User: How does an antibody grip a surface where charged side chains and exposed backbone, both comfortable in water, lie beside greasy patches? That is the problem at this site on 6,7-dimethyl-8-ribityllumazine synthase from Methanosarcina barkeri.

Target sequence: MTISLGFVVAEFNRDLTYQMELLGREHAEFLGATVKETILVPGVFDMPLAIKKLCQRDDIDAVVTIGSVIEGDTDHDQVVMQHAARKIMDLSLEFNKPVTLGIPGPGMTRMAAHERVDYAKRAVEAAVKLVRRL

Starting antibody Fv: VH: QVQLVQSGAEVKKPGSSVKVSCKASGYTFTNYAISWVRQAPGQGLEWMGRINPLNGTTNYAQKFQGRVTITADKSTSTAYMELSSLRSEDTAVYYCARSKHFRPTAFALAYWGQGTTVTVSS VL: QSVLTQPPSASGTPGQRVTISCSGSSSNIGADDVNWYQQLPGTAPKLLIYDDDERPRGVPDRFSGSKSGTSASLAISGLQSEDEADYYCAARDSSSNVGVFGGGIKLTVL

Backbone model:
Amino acid sequence: MTISLGFVVAEFNRDLTYQMELLGREHAEFLGATVKETILVPGVFDMPLAIKKLCQRDDIDAVVTIGSVIEGDTDHDQVVMQHAARKIMDLSLEFNKPVTLGIPGPGMTRMAAHERVDYAKRAVEAAVKLVRRL
Amino acid sequence: QVQLVQSGAEVKKPGSSVKVSCKASGYTFTNYAISWVRQAPGQGLEWMGRINPLNGTTNYAQKFQGRVTITADKSTSTAYMELSSLRSEDTAVYYCARSKHFRPTAFALAYWGQGTTVTVSS
Amino acid sequence: QSVLTQPPSASGTPGQRVTISCSGSSSNIGADDVNWYQQLPGTAPKLLIYDDDERPRGVPDRFSGSKSGTSASLAISGLQSEDEADYYCAARDSSSNVGVFGGGIKLTVL
């Protein structure tokens, strides 16, 4: 079975999210999955509508979110991450599909963010495993 | 426990239509696709179509495209299959079956209704 | 005719190992998972093997599935008289997103 993924990638901190997207695509290919569509959004807080659009498609088996939330990017990085994570889980339940979190943070330094680019790979792995197991 | 209970046997004339019901219980109806499969006397299994009850999306085998309509009523947890322009060749047992997986495209049919005999004769 | 090809019949004796074949194409067996159904006389089909080689709860481990390229096999070891049934392979056609069945194979236990 070929698993079809949708990616939602934040443009904010694009130097990091570009690397994460490439690692995610590489891991998807390794697992035999296809990234069928990628939607770029300005920031992590802007992801929910893009996630919903992908979840509405019966030809997308799971959605992988990719972003990086660094300390000082906003006055509200903790709030941004808490609400994004909650809404990601809500959308997963609403559409009966895995929506996985490839978004390290909040409260990390830029150096720590570079050390966590593999979170995209973990989110892809989780999405593929959930599609097969559920 | 998951259960699919189908409507009773039907005797129909050529050219008419039949609508078979499949009442689901023991699970969340919108989480799993429902397929319809028929079997003519002495013959093999034939897939007719499928519905995703969450969004109403259907897929039909080419042979039945234009004659079959599959619907789902979320409020009663019931799927329906309607076959029109009946011919004697449509005499068969009609089954509904639920997917094992959440994916609407999965074809592993884990739970089956008891079957509904439809006889088409003049 | 059926999209997936199965021989019409097979036979074996109690205790034997029997292999039941199913042949398809790159758009069905070659692209998606194969499922197997057992149908005892007068009953609804029962899911026997799903996702190529997985057994549902309650199916004995003497039933096993495998796939190579566009062909699939169901193996039954330690054949028993209650295994006499019709067996169907099934898959999704990935190009049209519809389900397809094999023509079925009648297994006789001698």

Reply: It has to replace the water it displaces with polar partners while covering the nonpolar patches. All structures and binding outcomes here are computed predictions, not measurements. H: and L: mark the binder's heavy and light chains, target residues have no prefix, and numbering is sequential along each chain.

User: Does H:A33F/H:T57S/H:F102W favour binding or disfavour it?

Reply: It is predicted to favour binding and becomes the current lead. H:F33 in CDR-H1 rests against the target loop residue D58, where alanine has no steady contact. H:S57 in CDR-H2 hydrogen-bonds to D58, which threonine only grazes. In CDR-H3, H:W102 keeps contact with L134 and trades N96 for P98 and V131. The pose shifts too, so this mutant alone cannot assign credit.

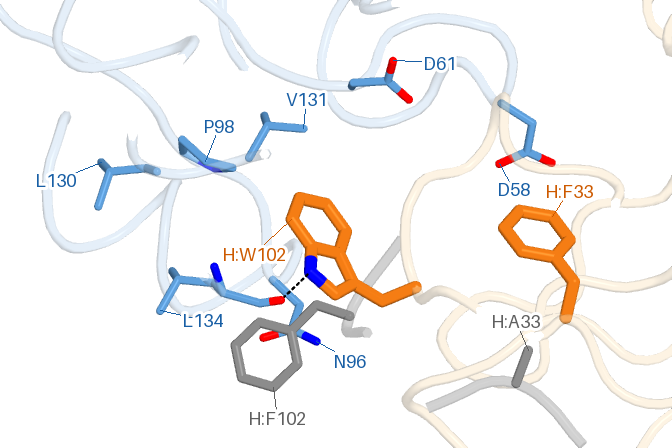
H:F102W and H:A33F near D58, P98, V131 and L134, with old side chains gray, new ones orange and target residues blue. Throughout, dashed lines are the polar contacts of just the one model drawn; some don't hold up in repeat predictions, and the text doesn't count them.

User: Is H:F33L likely to make the binder stickier toward the target?

Reply: No, it is predicted to be less sticky than the current lead. Leucine only brushes D58, suggesting that a branched side chain covers it less well than a flat ring.

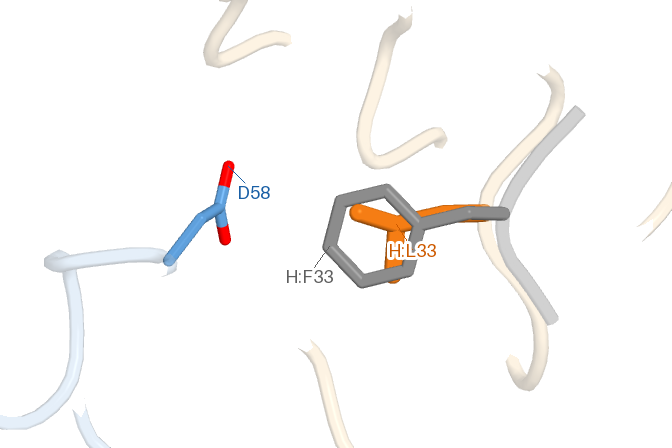
H:F33L beside D58.

User: Does H:F33A retain, exceed or fall short of the current lead's binding?

Reply: It falls short in the prediction. Alanine loses the packing against D58, and although H:R50 gains a salt bridge there, that apparently cannot replace the ring. H:F33 stays.

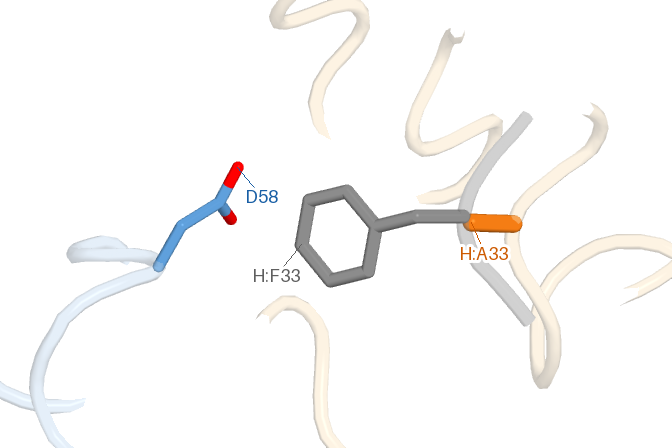
H:F33A beside D58.

User: Does H:N52Y favour binding or disfavour it?

Reply: It strongly disfavours predicted binding and is dropped. This CDR-H2 asparagine hydrogen-bonds to D58, whereas tyrosine bonds to N96. H:N31 loses its own bond to N96 and L:D33 its bonds to T2, so the bulky ring may disturb how both chains sit.

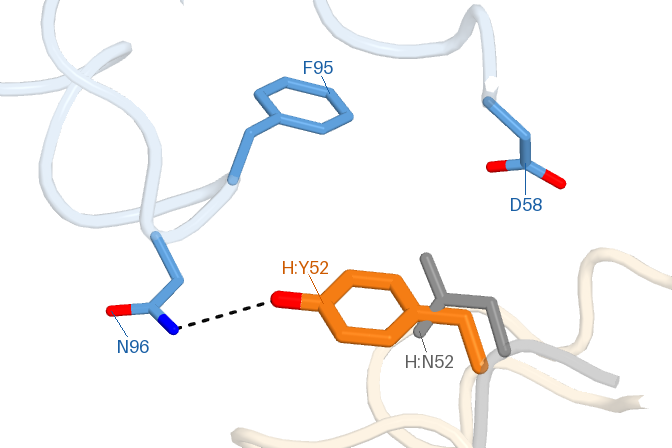
H:N52Y with D58, F95 and N96.

User: Is L:D32S likely to make the binder stickier?

Reply: Yes, slightly stickier by prediction, and it becomes the current lead. Either side chain at this CDR-L1 position only skims T2, so the contacts do not explain the gain.

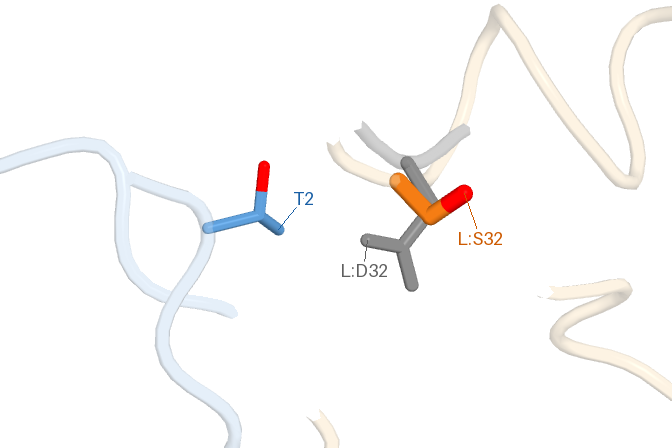
L:D32S near T2.

User: Determine whether H:S99A retains, exceeds or falls short of the current lead's binding.

Reply: Its modelled binding probably falls short, so serine stays. Neither residue at this CDR-H3 position steadily touches the target. The effect may be indirect: some contacts form elsewhere, but H:N52 loses its bond to D58 and H:P104 its packing against K97.

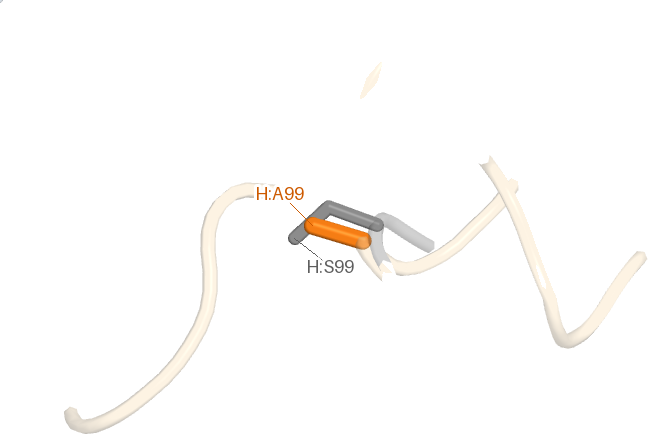
H:S99A, with no target residue close enough to draw.

User: Is binding favoured or disfavoured by H:R103K?

Reply: Favoured, the prediction says, making this the current lead. Both residues in this CDR-H3 position lie against M1, D61 and V131, bond to the T2 backbone and form a salt bridge with D61. Lysine's smaller tip may let its neighbours settle, since H:H101 gains a hydrogen bond to the V131 backbone and L:D51 now meets M1.

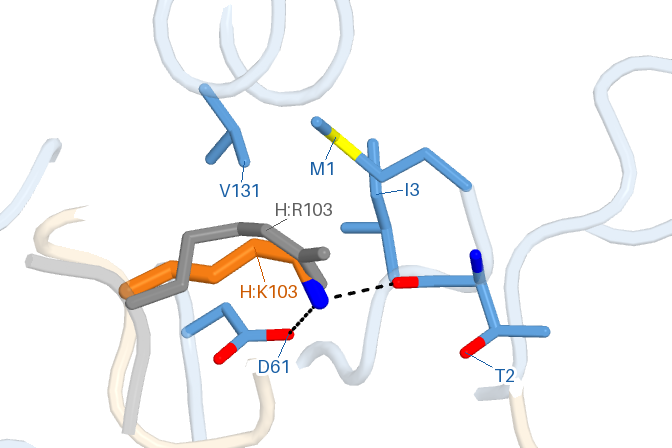
H:R103K among M1, T2, D61 and V131.

User: Would H:N55I make the binder stickier?

Reply: Yes, it is expected to be stickier and is carried forward. Asparagine in this CDR-H2 position hardly reaches Q56, while isoleucine nestles against both Q56 and F95 on the target's helices. Burying more nonpolar surface is a plausible reason.

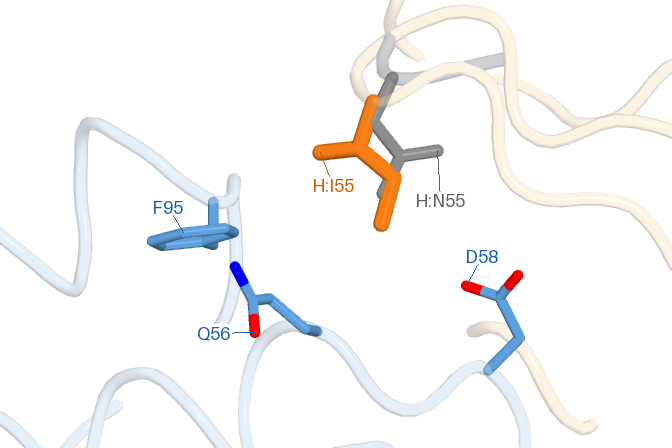
H:N55I with Q56, D58 and F95.

User: Does H:W102F retain the current lead's binding, exceed it or fall short?

Reply: It is computed to fall short. Phenylalanine still touches L134 but gives up P98, V131 and the hydrogen bond to the L134 backbone. Tryptophan stays, its larger ring and NH donor apparently suiting this patch.

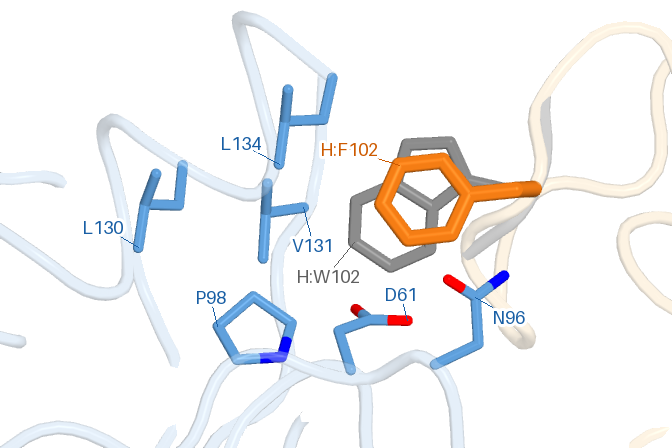
H:W102F near P98, V131 and L134.

User: Does H:S57N favour binding or disfavour it?

Reply: Neither, it seems from the prediction. A hydrogen bond to D58 gives way to one with the Q56 backbone, perhaps an even exchange. The current lead keeps serine.

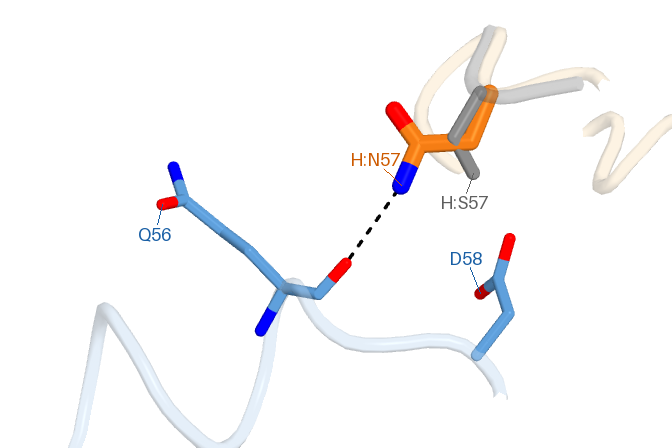
H:S57N with Q56 and D58.

User: Is H:H101F/L:A31T/L:N97R likely to be stickier?

Reply: No, it is predicted to be far less sticky and is set aside. H:F101 still meets M1 but loses histidine's packing and hydrogen bond at V131. In CDR-L3, L:R97 loses asparagine's bond to the D58 backbone and its contact with D59, while L:T31 in CDR-L1 loses a faint touch on T2. The missing backbone bonds may matter, but no substitution can be blamed individually.

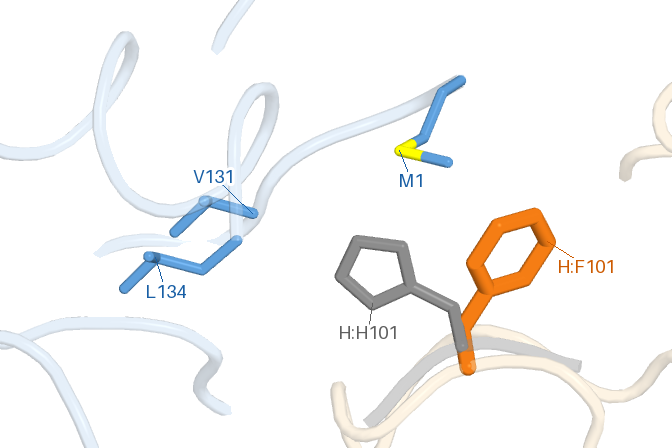
H:H101F with M1, V131 and L134.

User: Determine whether H:K103I/H:P104Y/L:A31T retains, exceeds or falls short of the current lead's binding.

Reply: It falls far short in the prediction and is not kept. The mutant cannot be placed reliably on the target, so its contacts are unknown. It removes the lysine charge that pairs with D61, replaces a rigid proline fitted against D58, D61 and K97, and alters an alanine near T2. Any of these could contribute.

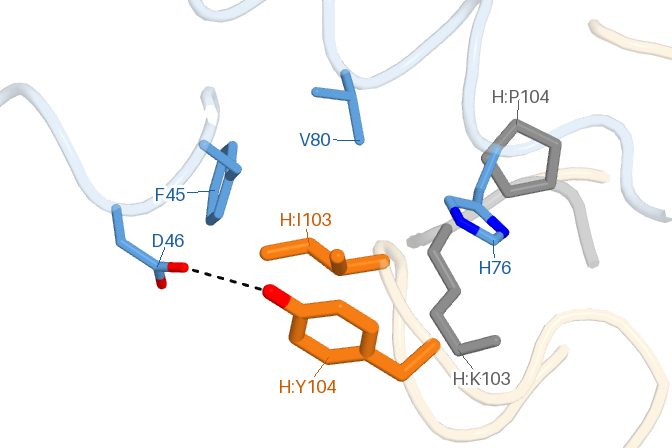
H:K103I and H:P104Y, with the old binder overlaid on the new pose, near F45, D46, H76 and V80.

User: Does H:S57N/H:W102M/L:N97A favour or disfavour binding?

Reply: It disfavours modelled binding, so the current lead stands. H:N57 again swaps D58 for the Q56 backbone, H:M102 keeps only L134 of tryptophan's partners, and L:A97 merely grazes D58, losing the backbone bond and D59. H:R50 and H:N52 also lose their bonds to D58. Since H:S57N alone is about neutral, the other substitutions are likelier causes.

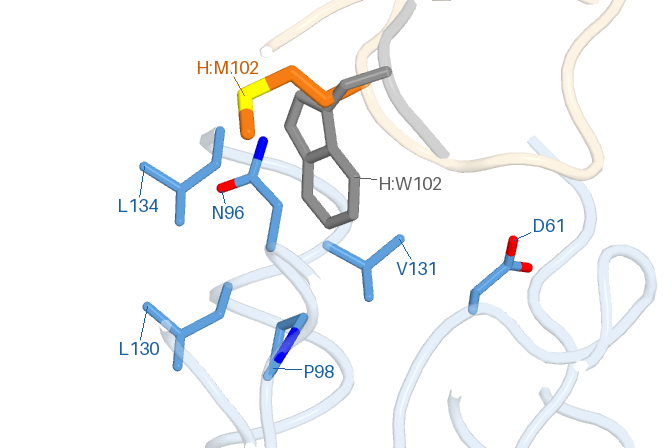
H:W102M near P98, V131 and L134.

User: Is H:L54N/H:I55R/H:S57T likely to make the binder stickier?

Reply: No, it is expected to be less sticky and is not adopted. H:N54 only skirts E94, F95 and N96, where leucine presses against F95. H:R55 still contacts Q56 and F95, and H:T57 still bonds to D58. A more polar covering for F95 may be the cost, though the substitutions are not separated.

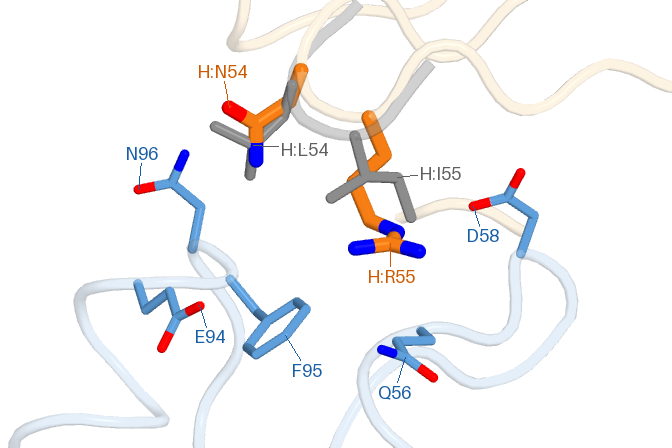
H:I55R and H:L54N near Q56, E94, F95 and N96.

User: Which design comes out best, and what does this target want from a binder?

Reply: The best carries H:A33F/H:N55I/H:T57S/H:F102W/H:R103K/L:D32S. It is predicted to bind far better than the start, with a confidently modelled interface.

Its sequence: VH: QVQLVQSGAEVKKPGSSVKVSCKASGYTFTNYFISWVRQAPGQGLEWMGRINPLIGSTNYAQKFQGRVTITADKSTSTAYMELSSLRSEDTAVYYCARSKHWKPTAFALAYWGQGTTVTVSS VL: QSVLTQPPSASGTPGQRVTISCSGSSSNIGASDVNWYQQLPGTAPKLLIYDDDERPRGVPDRFSGSKSGTSASLAISGLQSEDEADYYCAARDSSSNVGVFGGGIKLTVL

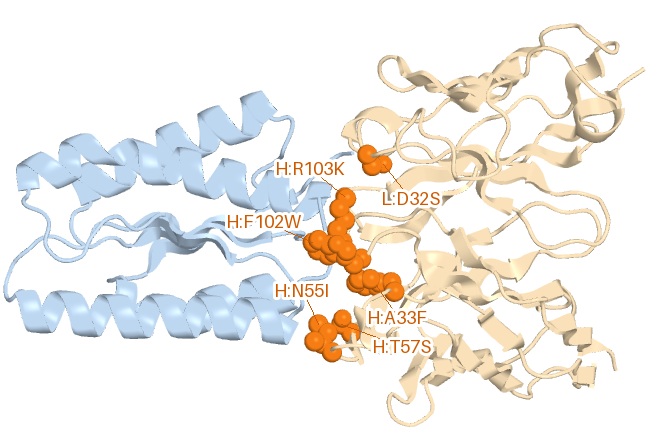
The whole final complex, with the target pale blue, the binder pale orange and side chains that differ from the start as orange spheres.

The predictions favour surrounding D58 with an aromatic ring at H:F33 and hydrogen bonds from H:N52 to its side chain and from H:R50 and L:N97 to its backbone. Nearby H:S57 is more forgiving, accepting asparagine.

They also favour aliphatic side chains at H:L54 and H:I55 over F95, and tryptophan at H:W102 across P98, V131 and L134. Beside D61, H:K103 does better than arginine. H:H101, H:P104, H:T105 and L:D33 complete the contacts around D61 and the target's chain ends, though their individual worth is untested.

The changes to avoid, by these predictions, are smaller side chains at H:F33 or H:W102, a bulky ring at H:N52 and probably alanine at H:S99. Combinations also fare worse when they put polar residues over F95, remove the backbone bonds made by H:H101 and L:N97, or replace the lysine and proline beside D61.